Designing a nanobody against an EfeO-type cupredoxin-like protein

The target is an EfeO-type cupredoxin-like domain-containing protein.

Target sequence: MTAAPATASPTVAVTDTPAPTETSAPVTETATPSPTNGGGQSVTIDLVAENVAFDTGTLTVPSGAEVTVSFDNRDSVPHNLAVYETVSADNPVFVGEIFSGPAQMTYTFTAPGEPGIYFFRCDVHPQQMTGDFIVE

Starting nanobody, numbered sequentially rather than by an antibody scheme: QVQLVQSGGGLVQAGGSLRLSCAASVRGIIINFMGWYRQAPGKQRELVADITDDGTTNYADSGKGRFTISRDNAKNTVYLQMNRLKPEDTAVYYCHAVNWTVGISEAWGQGTQVTVSS

The two are predicted to dock like this:
Amino acid sequence: MTAAPATASPTVAVTDTPAPTETSAPVTETATPSPTNGGGQSVTIDLVAENVAFDTGTLTVPSGAEVTVSFDNRDSVPHNLAVYETVSADNPVFVGEIFSGPAQMTYTFTAPGEPGIYFFRCDVHPQQMTGDFIVE
Amino acid sequence: QVQLVQSGGGLVQAGGSLRLSCAASVRGIIINFMGWYRQAPGKQRELVADITDDGTTNYADSGKGRFTISRDNAKNTVYLQMNRLKPEDTAVYYCHAVNWTVGISEAWGQGTQVTVSS
């Protein structure tokens, strides 16, 4: 079948922990045909912070996926990525380590199993750096 | 829970100066990140300046060259020195703090009015 593979992405990056890297991950890519259940999926996202802004206002992942975020902080001030159930930020899904740039950080976490629109932000700049974390 | 208490503000003629202060009620830790926002009537709240516990600062364009943020870590107090004030600086100014030494916590001050008359 076709098409929509979806995605490419790059995804294939492994964390930098193991073997400093060359144990490459298998690629997968997986795009999904149909709604993918959460079992076994992995997704990789590239995210950039620059000028106190994320480079996107929306992140989309499959329900229950193992998410790897390659986060590039191009600013000198601290940033992180954090994901919450709602904009109140009372119930975290994932809270990444806060770090100053220029530097990169890899975050890994499991996406929620319940589809819906969640919230992501930088905890240091919660008014300027926000977006929708969509779980499908 | 951290509480932020703001002081300073008020009415000043254009060209004048004001210094805003904001003190956190917590003792025994140094707040990682503090800053100032403002909100003019009918507008969204916007960043003015922020500062980390190691002194790294960031300024929005609106006050660049006229505003200076500083902090006293021993008192967990952040200051905003505003010079050469203009009528468009009229707004409610809010202090903001984020700490992540023991879990992430965030607080906002109550707001203080700054009014700059021509």

All structures and binding changes described here are computed predictions, not measurements.

The first candidate carries E106H in CDR3, where the starting glutamate forms a salt bridge with target R121. Predicted affinity increases, making this the parent, the design that new candidates are built on and compared with. The histidine rests against target D123 and P126 and hydrogen bonds to the D123 backbone, which seems to outweigh the lost salt bridge.

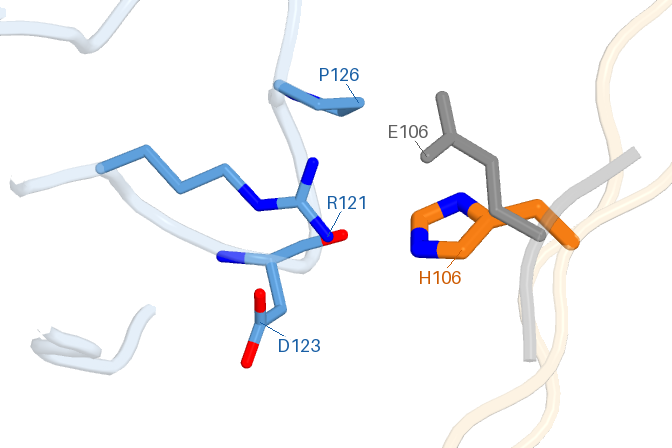
E106H, with the old side chain in gray, the new one in orange and target R121, D123 and P126 in blue. Each close-up shows one of several predicted models, with close polar atoms joined by dashes; the text goes by what most predictions agree on, which may be fewer bonds.

W100Y replaces a CDR3 tryptophan that lies against target P78 and I98. Predicted affinity decreases. Tyrosine keeps I98 but loses P78, probably because its smaller ring cannot span this nonpolar patch.

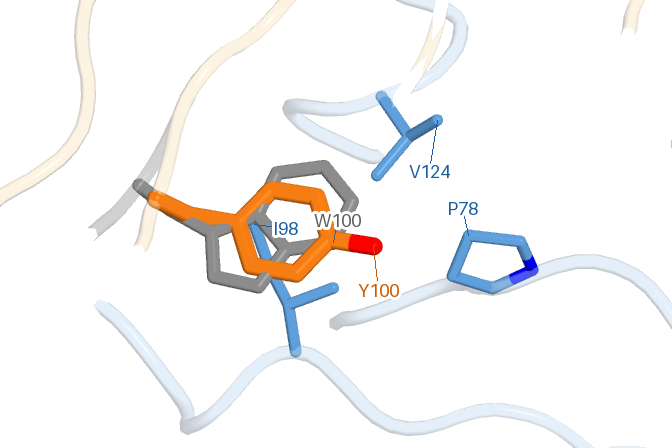
W100Y beside target P78, I98 and V124.

H106Y changes the histidine that contacts target D123 and P126. The result is a decrease in predicted affinity. Tyrosine preserves the D123 interactions and adds a hydrogen bond to target R121, but leaves P126. The longer ring may fit less comfortably here despite the added bond.

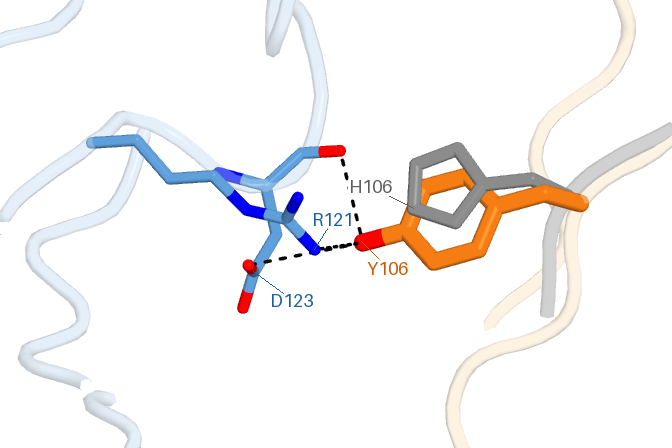
H106Y near target R121 and D123, with the parent laid onto the new pose.

Also in CDR3, I104F replaces an isoleucine touching target I98 and D123. Predicted affinity decreases sharply. The complex cannot be modelled reliably, so there are no new contacts to interpret, though a rigid aromatic ring may be too bulky for this spot.

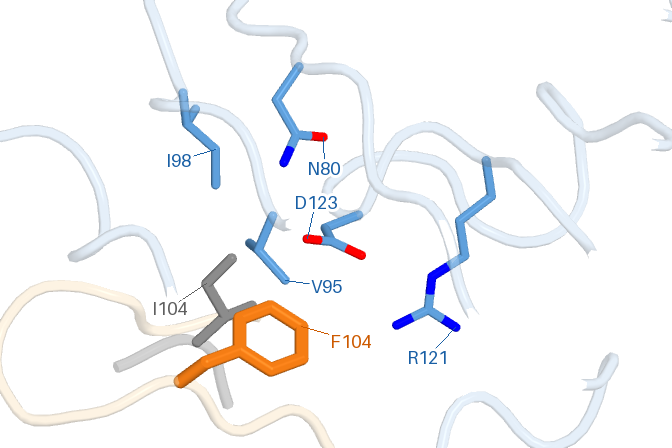
I104F among target N80, V95, I98, R121 and D123.

F33Y adds a hydroxyl to the CDR1 ring seated against target P78, V124 and H125. This decreases predicted affinity. The tyrosine keeps V124 and hydrogen bonds to H125, but the nanobody shifts and this residue loses P78. Accommodating the polar tip probably costs the ring its close fit.

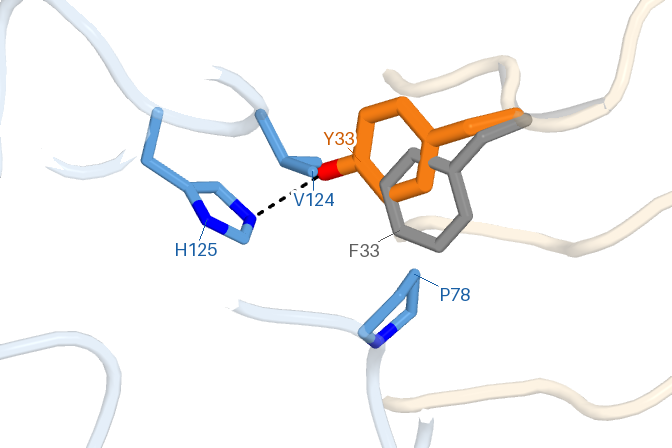
F33Y with target P78, V124 and H125, the parent overlaid on the new pose.

W100M puts a flexible methionine in place of the tryptophan bridging target P78 and I98. A large decrease in predicted affinity follows, and no trustworthy binding arrangement emerges. Together with the tyrosine result, this suggests that the site needs a broad, flat surface as well as hydrophobicity.

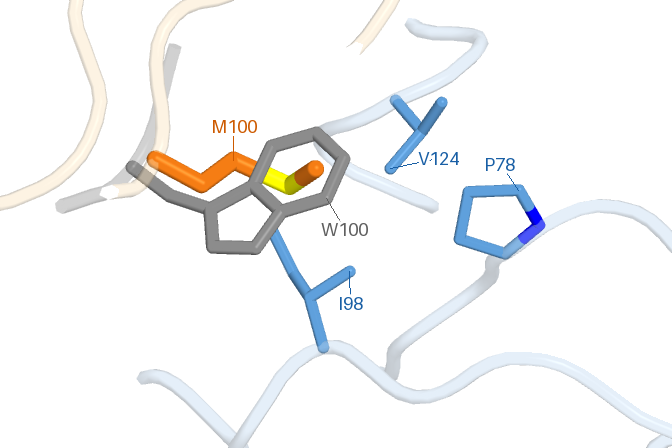
W100M laid onto the parent's pose, beside target P78, I98 and V124.

In CDR2, N58F replaces an asparagine that only grazes target V52 and V77. Predicted affinity increases, and the candidate becomes the parent. Phenylalanine settles against these valines and reaches target N51. The likely gain is burial of nonpolar loop surface that the small amide leaves largely uncovered.

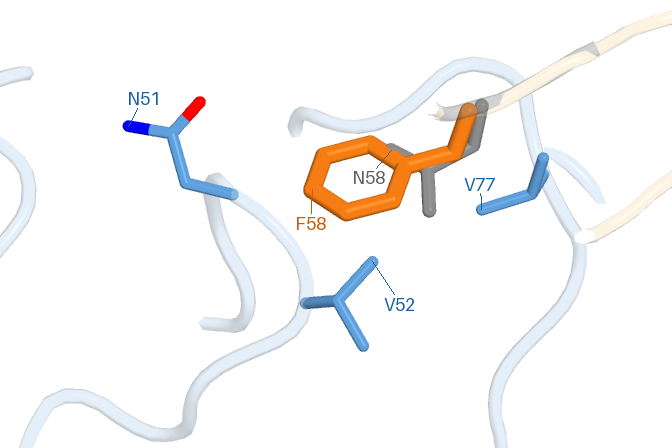
N58F beside target N51, V52 and V77.

H106D replaces a histidine that, in this parent, hydrogen bonds to target R121 and the D123 backbone while leaning on D123 and P126. Predicted affinity increases, so D106 is carried forward. The aspartate merely brushes P126, and the contacts do not explain the gain. A short acid might suit the neighborhood of R121 while fitting more easily than the original glutamate.

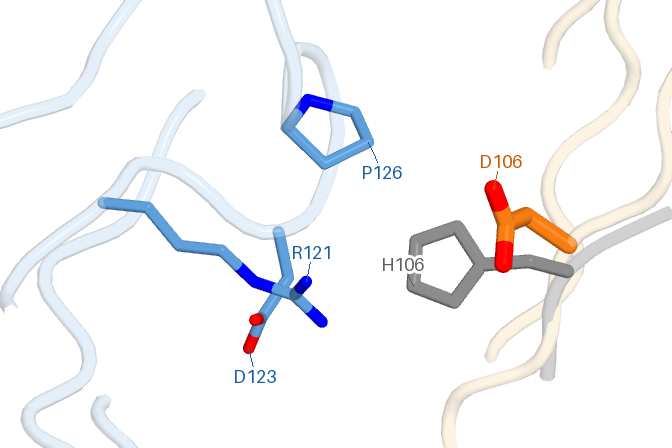
H106D with target R121, D123 and P126.

V102G removes a CDR3 side chain that has no consistent contact with the target. Predicted affinity is essentially unchanged, and the parent keeps valine. Glycine makes no lasting contact either, so this side chain appears to contribute little.

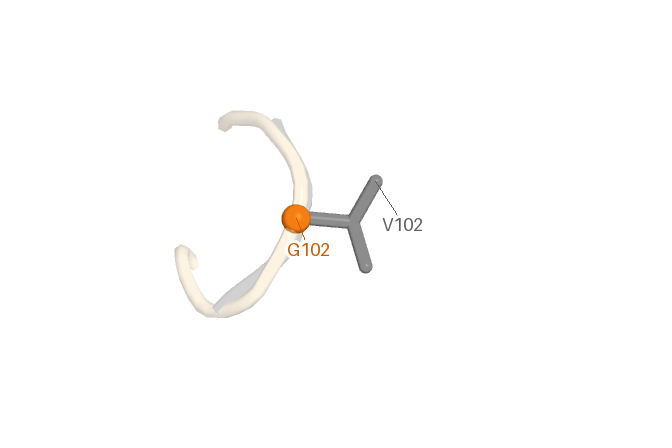
V102G, with no target residue close enough to draw.

V98N places an amide where a CDR3 valine meets target V124. Predicted affinity decreases steeply. Asparagine trades that contact for a hydrogen bond to the target D123 backbone. Binder W100 picks up V124, but binder H96 loses target P126 and binder I104 loses target I98 and D123. The polar replacement appears to disturb the seating of much of CDR3.

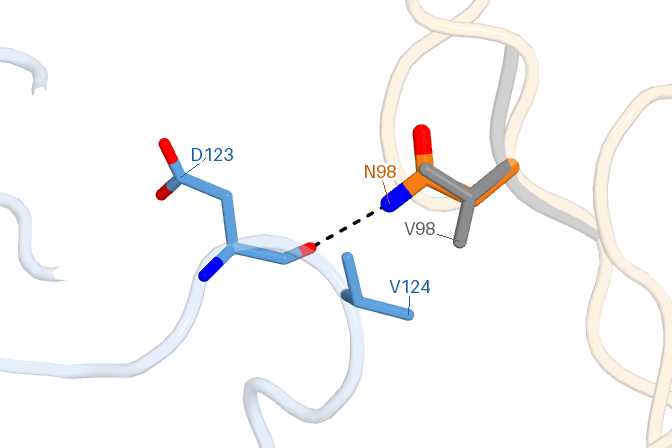
V98N near target D123 and V124, with the parent superimposed on the new pose.

F33Y is now made in the parent carrying F58 and D106, where the phenylalanine touches target V77, P78, V124 and H125. Here the decrease in predicted affinity is large. Tyrosine retains only V124 and H125, while binder W100 gains V124. Once more, the hydroxyl seems to draw the ring off the target's P78 loop.

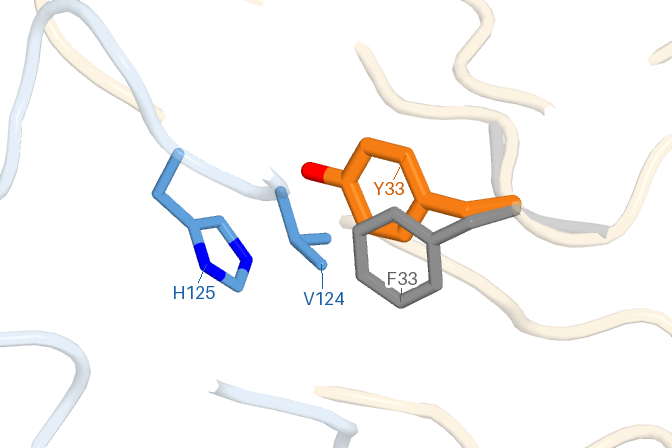
F33Y beside target V124 and H125, with the parent laid onto the new pose.

D50S replaces the CDR2 aspartate that hydrogen bonds to target H125. Predicted affinity decreases. Serine loses that bond and only skims target V77. Binder F33 loses V77 and binder F58 loses target N51, although binder W100 gains target V124. The aspartate's bond may therefore help position the neighboring rings.

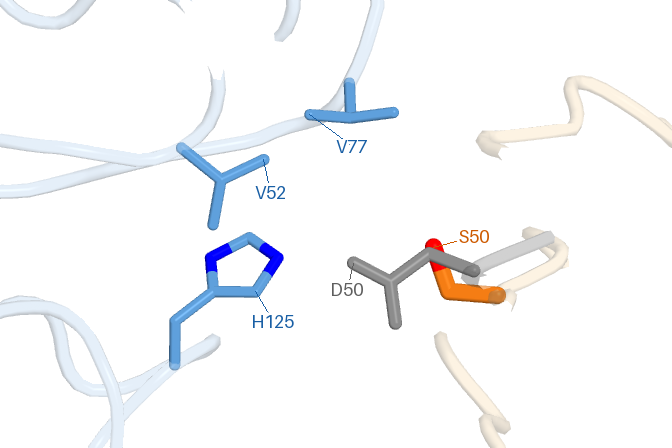
D50S with target V52, V77 and H125.

V98T swaps a methyl for a hydroxyl on the valine facing target V124. The candidate shows decreased predicted affinity. Threonine still touches V124, as binder W100 now does too. Since the shape is nearly conserved, the likely cost is a polar group against a nonpolar partner.

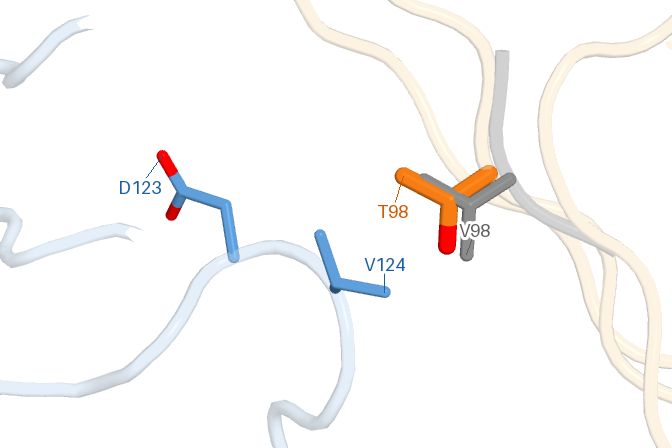
V98T beside target D123 and V124.

D106L substitutes leucine for the aspartate that lightly touches target P126. Predicted affinity decreases. Leucine makes fuller contact with P126, but binder F58 loses target V77. In the binder framework, Y37 moves from target Q128 to Q127, and the L47 backbone gains a hydrogen bond to Q128. Closer local packing may come at the expense of the wider fit.

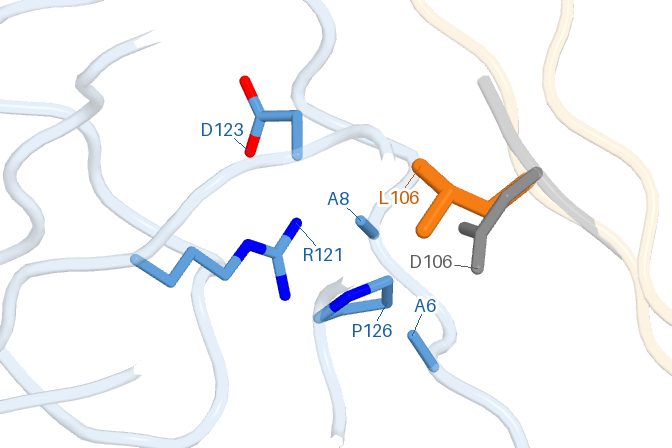
D106L near target R121, D123 and P126, the parent overlaid on the new pose.

I104L moves the branch point of the side chain lying against target I98 and D123. Predicted affinity holds about level, and isoleucine stays. Leucine retains only D123, which suggests that an aliphatic residue of this size is adequate even without the I98 contact.

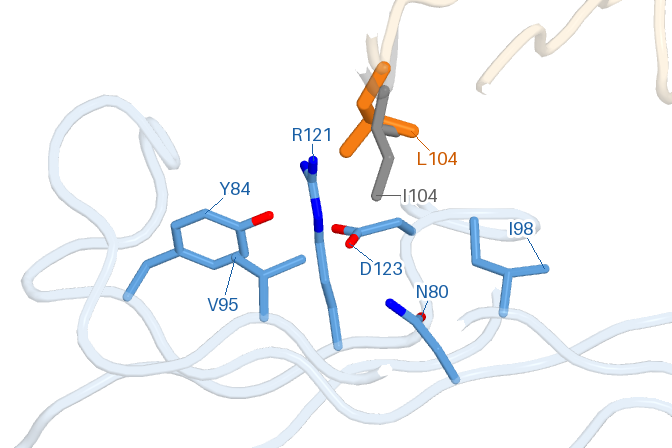
I104L among target residues including V95, I98 and D123.

F33R puts arginine where the CDR1 ring meets target V77, P78, V124 and H125. Predicted affinity decreases greatly. Arginine holds only V124, and new contacts from binder Y37 to target Q127 and binder W100 to V124 do not compensate. A flexible, charged chain is probably a poor match for this largely nonpolar site.

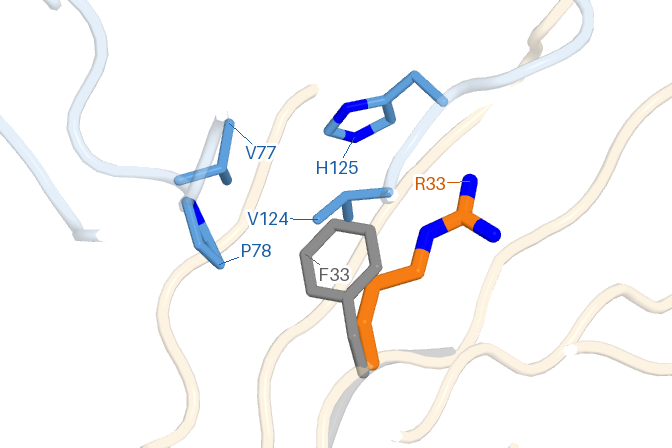
F33R with target V77, P78, V124 and H125.

T56W enlarges a CDR2 residue that rests on target S76. Predicted affinity decreases with this replacement. Tryptophan still reaches only S76, so the contacts offer no clear cause, though the added bulk apparently finds nothing further to cover.

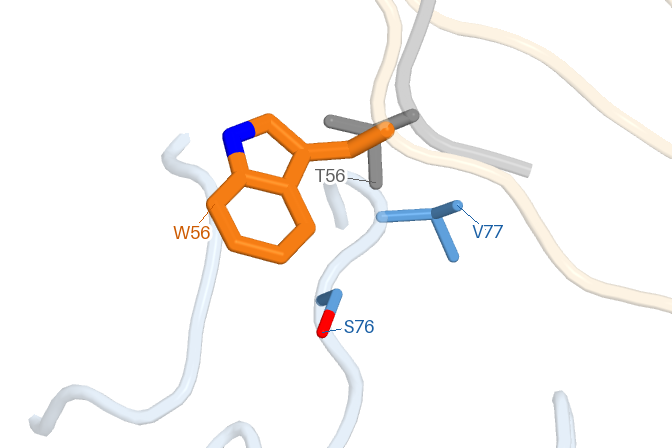
T56W beside target S76 and V77.

D106K reverses the charge of the aspartate at the edge of target P126. There is a large decrease in predicted affinity. Lysine finds no stable partner and binder F58 loses target V77, while binder R45 gains target Q127. Repulsion from target R121 is a plausible reason, but the contacts do not establish it.

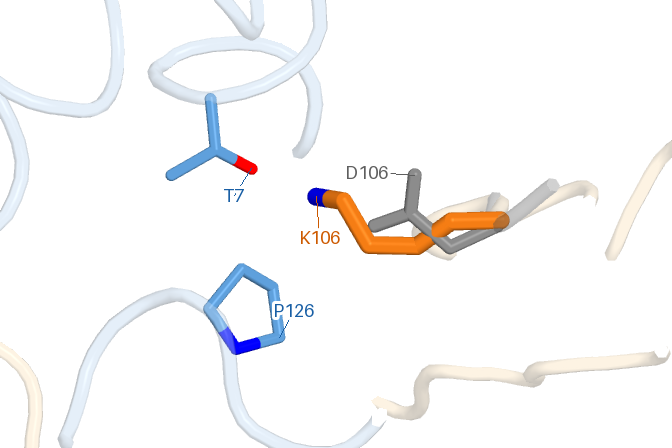
D106K near target T7 and P126, with the parent laid onto the new pose.

The best design carries N58F and E106D, the latter reached by way of histidine. Its predicted affinity is greatly increased over the start, and its interface is modelled with confidence.

Final sequence: QVQLVQSGGGLVQAGGSLRLSCAASVRGIIINFMGWYRQAPGKQRELVADITDDGTTFYADSGKGRFTISRDNAKNTVYLQMNRLKPEDTAVYYCHAVNWTVGISDAWGQGTQVTVSS

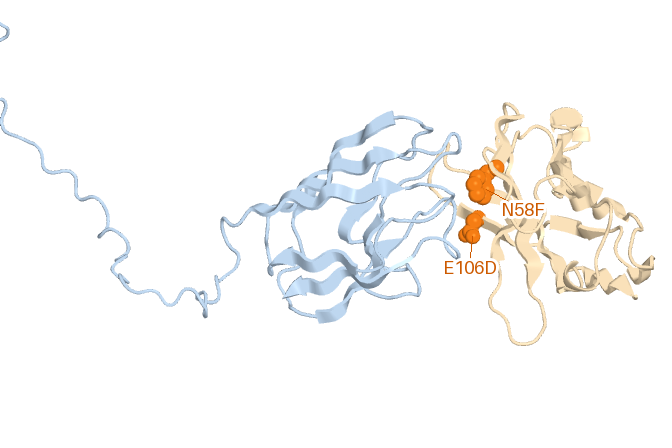
The final complex, with the target in pale blue, the nanobody in pale orange and the N58F and E106D side chains as orange spheres.

Against this target, the predictions favor well-fitted nonpolar side chains over a site made mostly of loops. Binder F33 covers target V77, P78, V124 and H125, binder F58 covers target N51, V52 and V77, and binder W100 supplies a broad ring across target P78 and I98. Binder position 98 favors valine against target V124, while position 104 accepts isoleucine or leucine.

Among the binder's polar residues, the predictions favor D50 for its hydrogen bond to target H125, and a short acid at 106 even though it makes little direct contact. Binder H96 meets target P126, and framework residues Y37, R45, L47 and W108 line target Q127 and Q128, although no replacement tests them.

The binder changes to avoid, by these predictions, are added polarity at 33 or 98, a smaller side chain at 50 or 100, a bulky aromatic at 56 or 104, and longer side chains at 106, especially lysine. An added hydrogen bond or closer local contact is no guarantee of higher predicted affinity, particularly when existing nonpolar contacts are lost along the way.